The binder covered a largely acidic surface on a KNR4-like cell wall assembly/cell proliferation coordinating protein from Actinomycetes. The patch ran from glutamate-rich strands, across loops bearing aspartates, to a short helix, with aromatic side chains in between.

Target sequence: MVPVVSGEPGPDWGGWGREMQKLAEVFASGFERVHGFSPGEHEVELVSPEDGAEAVGGLAEIGVEGNLLAFYAELGAVTLPDLGNGIWIDDAASVAEGITAGYRPTELDGALKESVVVFATDGGGAMFAVSATSGRVYRLSLGSLAGSVYEVGDVGWSVVGEDLWTFLDRLRNDLIEAVRT

Starting binder, a nanobody: QVQLVESGGGLVQAGGSLRLSCAASERISRLKAMGWFRQAPGKEREFVAAINSRDDITDYADSVKGRFTISRDNNKNTISLQMNSLKPEDTAVYYCAAKRGHFLDREPEKYKHWGQGTQVTVSS

In silico complex, binder last:
């Protein structure tokens, strides 16, 4: 799949997903030779148009907007346990559950004061959240959760993408490099 | 409509083993958290074990830790519960349960889909 170029409609989420599936497969198949132990299960889920429409509708109903909707129209969970410390992008149902059942924060307070949607975690226990206002992606660790509010200190957070697509492109590049190692 | 069907129950002597299976009518990769609950006569349904499909994180009731093992088999579209060192107090109807979000929960009301149950009887 040729990547979307300048002047086209938005990012090619499906293309990213298909490329990531191929990369994850190559990474996992070569992993034991490089590292000396068996890899975990790596998966990049592409969803049917019907499942994507249902996912988008469910997320939109609870107030999720922006690029996360575009992503979940075509993609489900992304599971890369051996890329770095591991990264897990939740599927749409899990994002919705995190919000509605209170398993994930929806607001940042302290050093950052924004509404967010948590959509991923890493193997160190950090959460990845997209700002409902700016679309910026934060990596959050070392804060504390009080109800739906994540208290952000002076340390333990960083911007890992100016938007969701930038974050995903970085993830793709990380996987490319991991395959070449 | 998701259907869950348990099998593998039966009569076993204390100290014995059984393996329960739960087959799903929908791909279990789309049922992101699944688990086992049990109900003895006159008691409330209680949590036994759960597993998620994201990273196979498991949770076990204290009373079964070290004796029971939950697992998933995507190829057979099942989850299983290996029950070792069975005790008379493990006697109950065992139910398979599922939900679409991946968060594990010990509360039965958090699970939307349930099987009909399979009887496990552990004799002295």
């Amino acid at each position: 799949m040729v990547p979307v170029v300048s002047g086209e409609p938005g990012p090619d989420w499906g293309g990213w997903g298909r490329e990531m599936q191929k990369l994850a497969e190559v990474f996992a198949s070569g992993f034991e030779r490089v590292h000396g132990f068996s890899p975990g299960e790596h998966e990049v889920e592409l969803v049917s148009p019907e499942d994507g429409a249902e996912a988008v509708g469910g997320l939109a109903e609870i107030g999720v907007e922006g690029n996360l909707l575009a992503f979940y129209a075509e993609l489900g969970a992304v599971t890369l346990p051996d890329l770095g410390n591991g990264i897990w992008i939740d599927d749409a149902a899990s994002v919705a559950e995190g919000i509605t059942a209170g398993y994930r924060p929806t607001e940042l307070d302290g050093a950052l004061k924004e509404s967010v949607v948590v959509f991923a975690t890493d193997g160190g226990g950090a959460m990845f959240a997209v700002s409902a206002t700016s679309g910026r992606v934060y990596r959050l660790s070392l804060g504390s959760l009080a109800g739906s509010v994540y208290e952000v200190g002076d340390v333990g957070w960083s911007v890992v993408g100016e938007d969701l697509w930038t974050f995903l492109d970085r993830l793709r590049n990380d996987l490319i490099e991991a395959v070449r190692t | 409509q998701v259907q869950l069907v348990e099998s593998g129950g039966g009569l076993v002597q204390a100290g014995g083993s059984l393996r329960l299976s739960c087959a799903a009518s929908e791909r279990i990769s789309r049922l992101k958290a699944m688990g086992w609950f049990r109900q003895a006569p006159g008691k409330e349904r209680e949590f036994v074990a759960a597993i998620n499909s994201r990273d196979d994180i498991t949770d076990y009731a204290d009373s079964v830790k070290g004796r029971f093992t939950i697992s998933r088999d995507n190829n057979k579209n099942t989850i299983s519960l290996q029950m070792n060192s069975l005790k008379p107090e493990d006697t109950a109807v065992y139910y398979c349960a599922a939900k679409r979000g991946h968060f594990l929960d010990r509360e039965p009301e958090k699970y939307k889909h349930w099987g009909q149950g399979t009887q496990v009887t552990v004799s002295s």

Residues are numbered sequentially along each chain, without an antibody scheme. All structures and binding outcomes here were predicted by computer, not measured.

At the start, the binder's CDR1 loop paired Arg30 and Lys32 with the target's Asp51 and Glu45, CDR2 set Arg54 against Trp88 and Asp90, and CDR3 lay along the helix. Each trial was compared with the parent, the best design up to that point.

The first trial swapped in Phe103Asn, and the binder ended up weaker in the prediction. The CDR3 ring had rested against the target's Glu97, Gly98, Tyr103 and Arg104. The variant could not be placed reliably, suggesting that a small polar amide was a poor replacement for that broad surface.

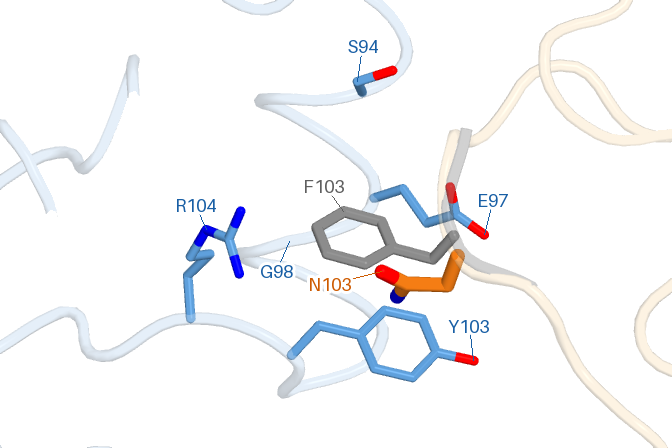
Phe103Asn overlaid on the parent's pose near target Glu97, Tyr103 and Arg104, with the old side chain gray, the new orange and target residues blue. In every panel, a dashed line is a polar contact in that particular model; the description keeps to bonds found in a majority of the models.

Following Asp55Gly, Lys99Tyr and Gly101Leu, the modelled complex was less stable. In CDR3, Lys99 had formed a salt bridge with the target's Glu97, and Gly101 had grazed the helix; Asp55 in CDR2 had no lasting contact. No clear pose emerged, and either lost charge pairing or added bulk could have contributed.

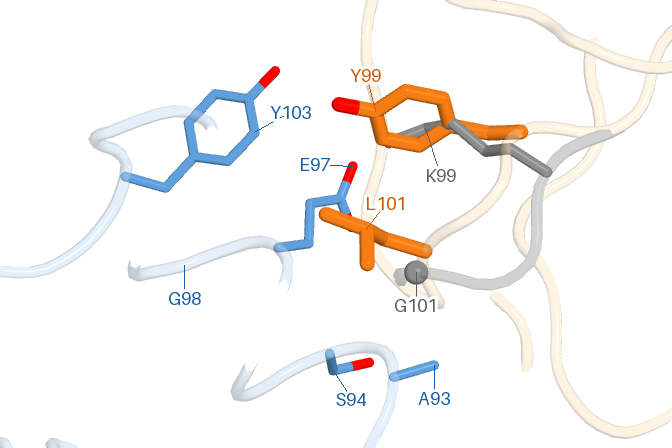
Gly101Leu and Lys99Tyr overlaid on the parent's pose near target Ala93, Ser94 and Glu97.

With Arg54Gly and Phe103Ser, the binder was predicted to bind less readily. Arg54 had leaned on the target's Trp88, paired with Asp90 and hydrogen-bonded to Thr121. Glycine could offer none of this, serine removed the ring at 103, and the binder's position became uncertain.

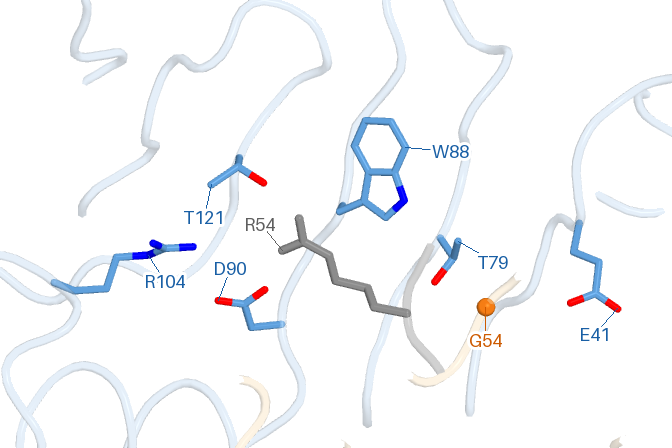
Arg54Gly overlaid on the parent's pose near target Trp88, Asp90 and Thr121.

Asp55Gly with Lys110Asn was computed to be unfavorable. Neither original residue, in CDR2 or CDR3, had touched the target consistently, so contacts did not explain why the variant lacked a dependable pose.

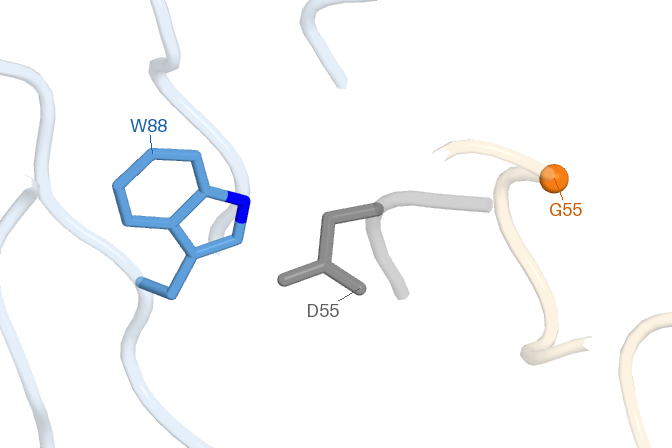
Asp55Gly overlaid on the parent's pose near target Trp88.

The predicted verdict on Lys99Pro and Gly101Pro was that binding worsened. No trustworthy placement was found. Proline could not replace the lysine's salt bridge to the target's Glu97, and two such rigid residues may have reshaped CDR3.

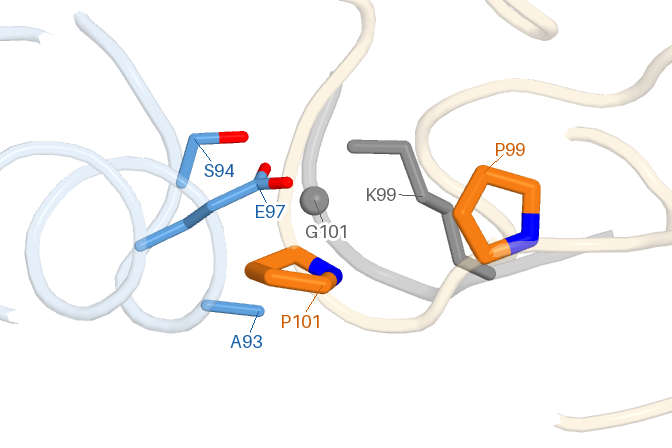
Gly101Pro and Lys99Pro overlaid on the parent's pose near target Ser94 and Glu97.

The Arg54His, Gly101Arg and Phe103Trp swaps reduced predicted affinity. Histidine lacked arginine's reach and dependable charge for the target's Asp90, while the other swaps added bulk beside the helix. The pose was unresolved, and no single swap could be blamed.

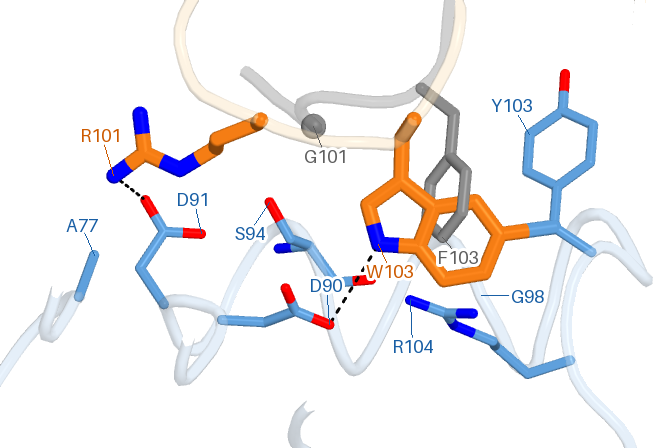
Phe103Trp and Gly101Arg near target Ser94, Gly98 and Tyr103.

Swapping in Ser29Arg, Lys32Ile and Phe103Ile gave a weaker predicted binder. Ser29 had made no steady contact, but Lys32 had paired with the target's Glu45 and rested on Asp91. The isoleucines removed that charge and the flat ring at 103, possibly explaining the poorly defined docking.

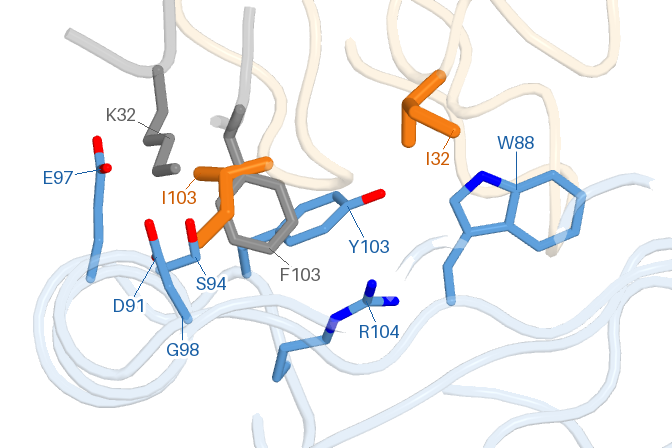
Phe103Ile and Lys32Ile near target Asp91, Glu97 and Tyr103.

Following Asp55Leu alone, the complex was predicted to be less stable. Again no firm pose appeared, though the aspartate had held no target partner. It may have supported the shape of CDR2 beside Arg54.

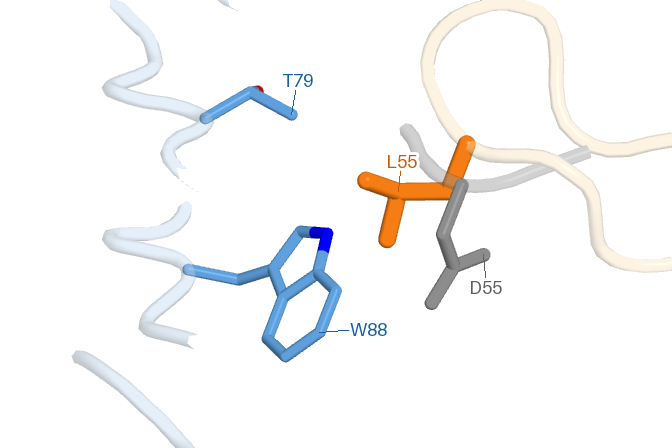
Asp55Leu overlaid on the parent's pose near target Thr79 and Trp88.

Carrying His102Met, Phe103Tyr and Pro108Glu, the binder was expected to bind more readily. Met102 still lay against the target's Asp90 and Ser94, giving up histidine's side-chain hydrogen bond to Ser94 but adding a backbone one to Glu97. The new tyrosine kept most of the ring's packing and hydrogen-bonded to the target's Arg104, while Glu108 made no lasting contact.

Elsewhere, the binder's Ser29 gained a hydrogen bond to Glu43, Arg30 engaged Glu45 and the Leu46 backbone, and Asp105 lost its bond to the target's Tyr103. The credit could not be divided, and all three swaps entered the new parent.

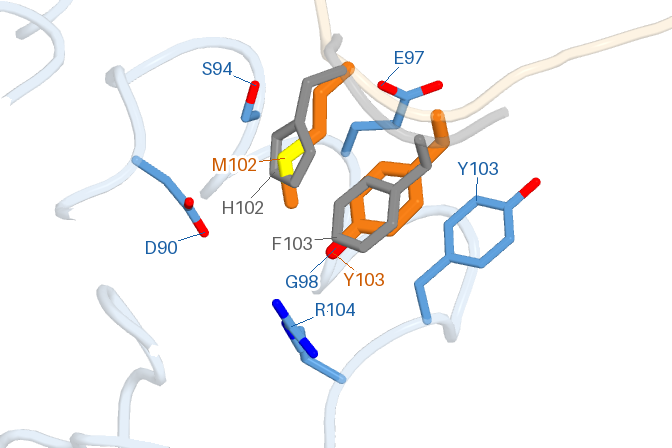
Phe103Tyr and His102Met near target Asp90, Ser94, Glu97 and Arg104.

Asp105Met proved favorable in the prediction. The CDR3 aspartate no longer had a partner, whereas methionine settled against the target's Glu97, although Met102 lost its backbone bond to that residue. Replacing a negative charge near a glutamate with a flexible, neutral chain plausibly helped. This became the parent.

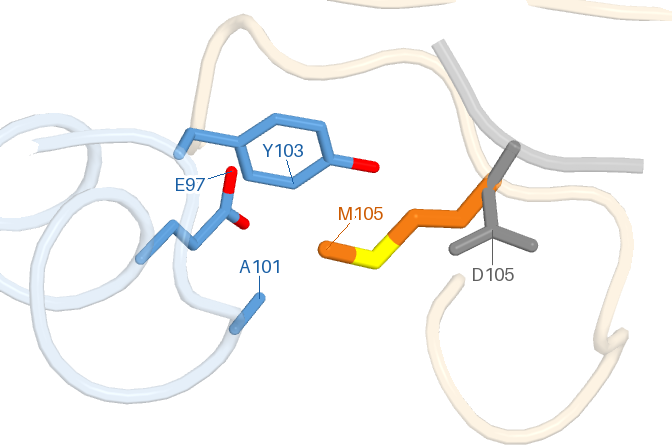
Asp105Met near target Glu97, Ala101 and Tyr103.

For Arg27Lys, Ser29Glu and Lys99Arg, the computed verdict was much worse binding. The binder's Arg27 and Ser29 had both engaged the target's Glu43, and Lys99 had paired with Glu97. The variant had no credible pose. Glu29 may have been repelled by the acidic strand, but the two charge-preserving swaps could also have mattered.

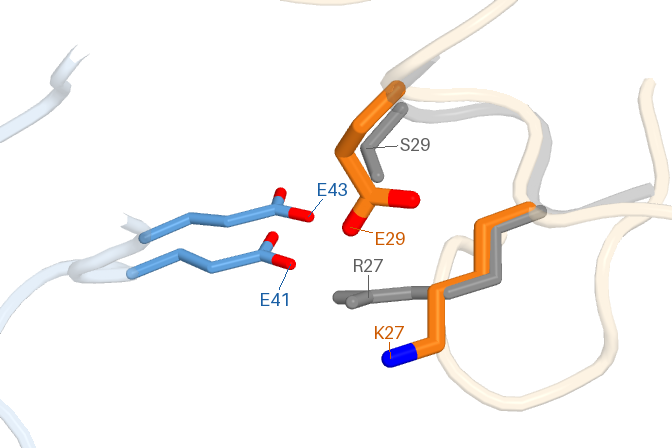
Ser29Glu and Arg27Lys overlaid on the parent's pose near target Glu41 and Glu43.

The Ile28Leu, Ser53Trp and Met102Ser swaps sharply reduced predicted affinity. Positions 28 and 53 had no steady target contact before or after. Ser102 hydrogen-bonded to the target's Ser94 and Glu97 but lacked methionine's packing on Asp90 and Ser94. The binder's Leu104 gained contact with the helix, and its Asn74 lost a bond to Glu41. Lost packing may explain part of the drop.

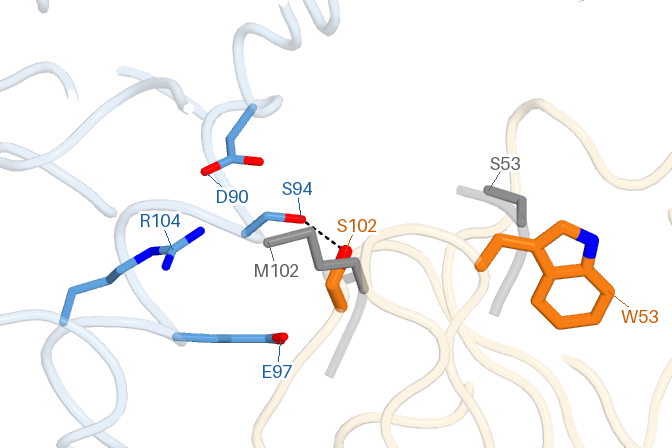
Met102Ser and Ser53Trp near target Asp90, Ser94 and Arg104.

With Met102Ile swapped in, the binder came out weaker in the model. Isoleucine held on to the target's Ser94 but missed Asp90, and the binder's Arg54 lost its bond to Thr121. Reach, which histidine and methionine shared, seemed to matter more than hydrophobicity alone.

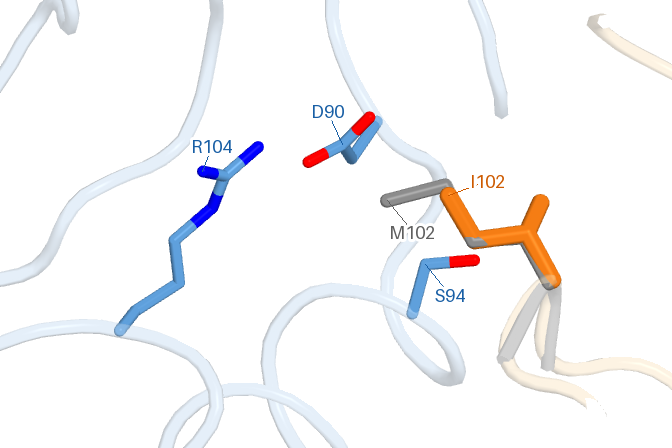
Met102Ile near target Asp90 and Ser94.

Following Lys32Gly, the computed complex was less stable. Glycine lost both the salt bridge to the target's Glu45 and the packing on Asp91, suggesting that this acidic spot suited a long, positive side chain.

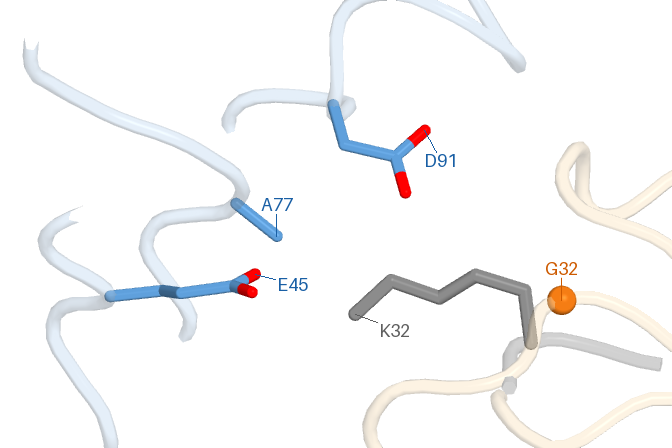
Lys32Gly near target Glu45, Ala77 and Asp91.

Given Ser29Gly, the binder was predicted to bind about as before. The hydrogen bond to the target's Glu43 disappeared, and glycine only brushed Glu45. The binder's Arg30 lost its packing on Glu45, but it and Arg100 gained salt bridges to Asp51, perhaps compensating. The parent was kept.

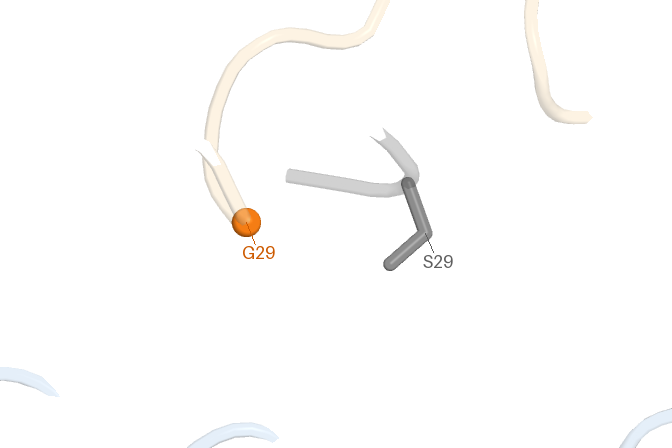
Ser29Gly, with the parent laid onto the new pose.

Ile28Phe with Ala33Val was computed to be favorable. Neither CDR1 position touched the target steadily before or after, and the binder's Asn74 lost its bond to Glu41, so contacts did not explain the gain. The larger side chains may have steadied the loop. Both were carried forward.

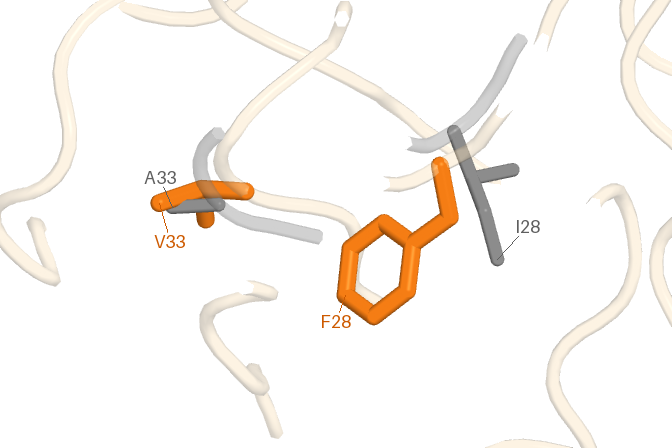
Ile28Phe and Ala33Val, with no target residue close enough to draw.

The modelled verdict on Arg54Ile was that binding worsened. Isoleucine kept none of arginine's contacts with the target's Trp88, Asp90 and Thr121. Those apparently outweighed any repulsion between the arginine and the target's nearby Arg104.

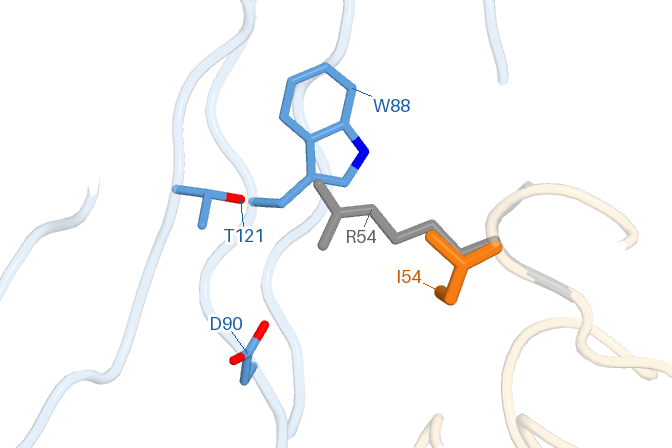
Arg54Ile near target Trp88, Asp90 and Thr121.

The Ser29Asn and Arg30Ser swaps lowered predicted affinity. Asn29 hydrogen-bonded to the target's Glu41 instead of Glu43. Arg30 had paired with Glu43, lain along Glu45 and bonded to the Leu46 backbone, whereas serine merely skimmed Glu45. The binder's Arg27 picked up Glu43, but probably could not make up for the missing arginine.

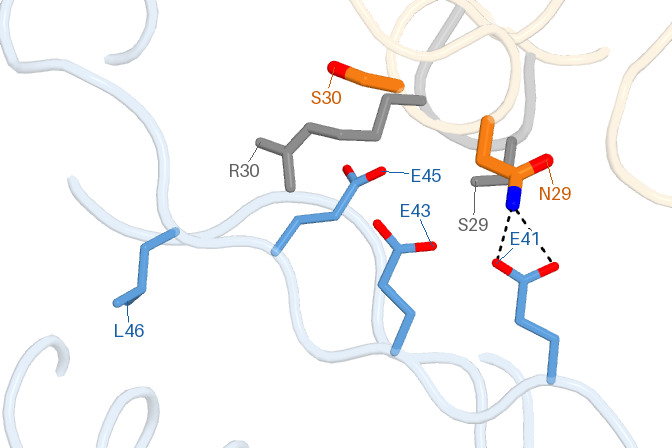
Ser29Asn and Arg30Ser near target Glu41, Glu43, Glu45 and Leu46.

The best design overall carried Ile28Phe, Ala33Val, His102Met, Phe103Tyr, Asp105Met and Pro108Glu. It was predicted to bind far better than the start, with moderate confidence in its interface.

Final sequence: QVQLVESGGGLVQAGGSLRLSCAASERFSRLKVMGWFRQAPGKEREFVAAINSRDDITDYADSVKGRFTISRDNNKNTISLQMNSLKPEDTAVYYCAAKRGMYLMREEEKYKHWGQGTQVTVSS

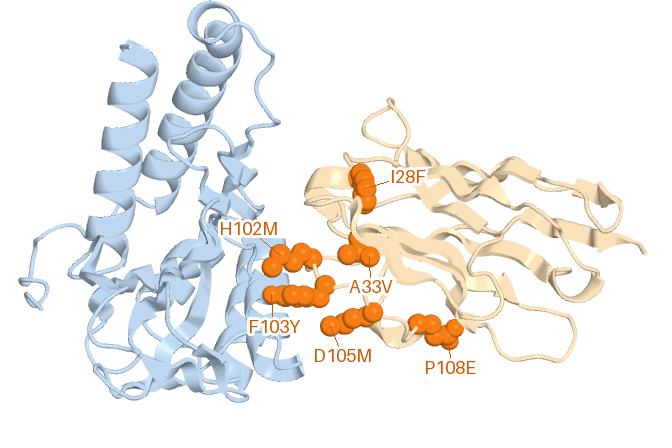
The final complex, with the target pale blue, the binder pale orange and side chains that differ from the start as orange spheres.

For this target, the predictions favored long, positive side chains facing the acidic residues: the binder's Arg27, Arg30 and Lys32 against Glu41, Glu43 and Glu45, Arg54 against Asp90 and Trp88, and Lys99 against Glu97. Single swaps supported this most directly at 32 and 54. Along the helix, they favored a neutral chain at 102 long enough to reach Asp90, a tyrosine or phenylalanine ring at 103, and methionine over aspartate at 105. Position 29 tolerated glycine, and the larger hydrophobic pair at 28 and 33 was preferred despite making no steady contact.

The predictions disfavored stripping those positive charges, shortening the side chain at 102, putting a small polar residue at 103, and replacing Asp55 with leucine. Acid at 29 and bulk or proline at 101 also looked risky, though these were only tried alongside other swaps.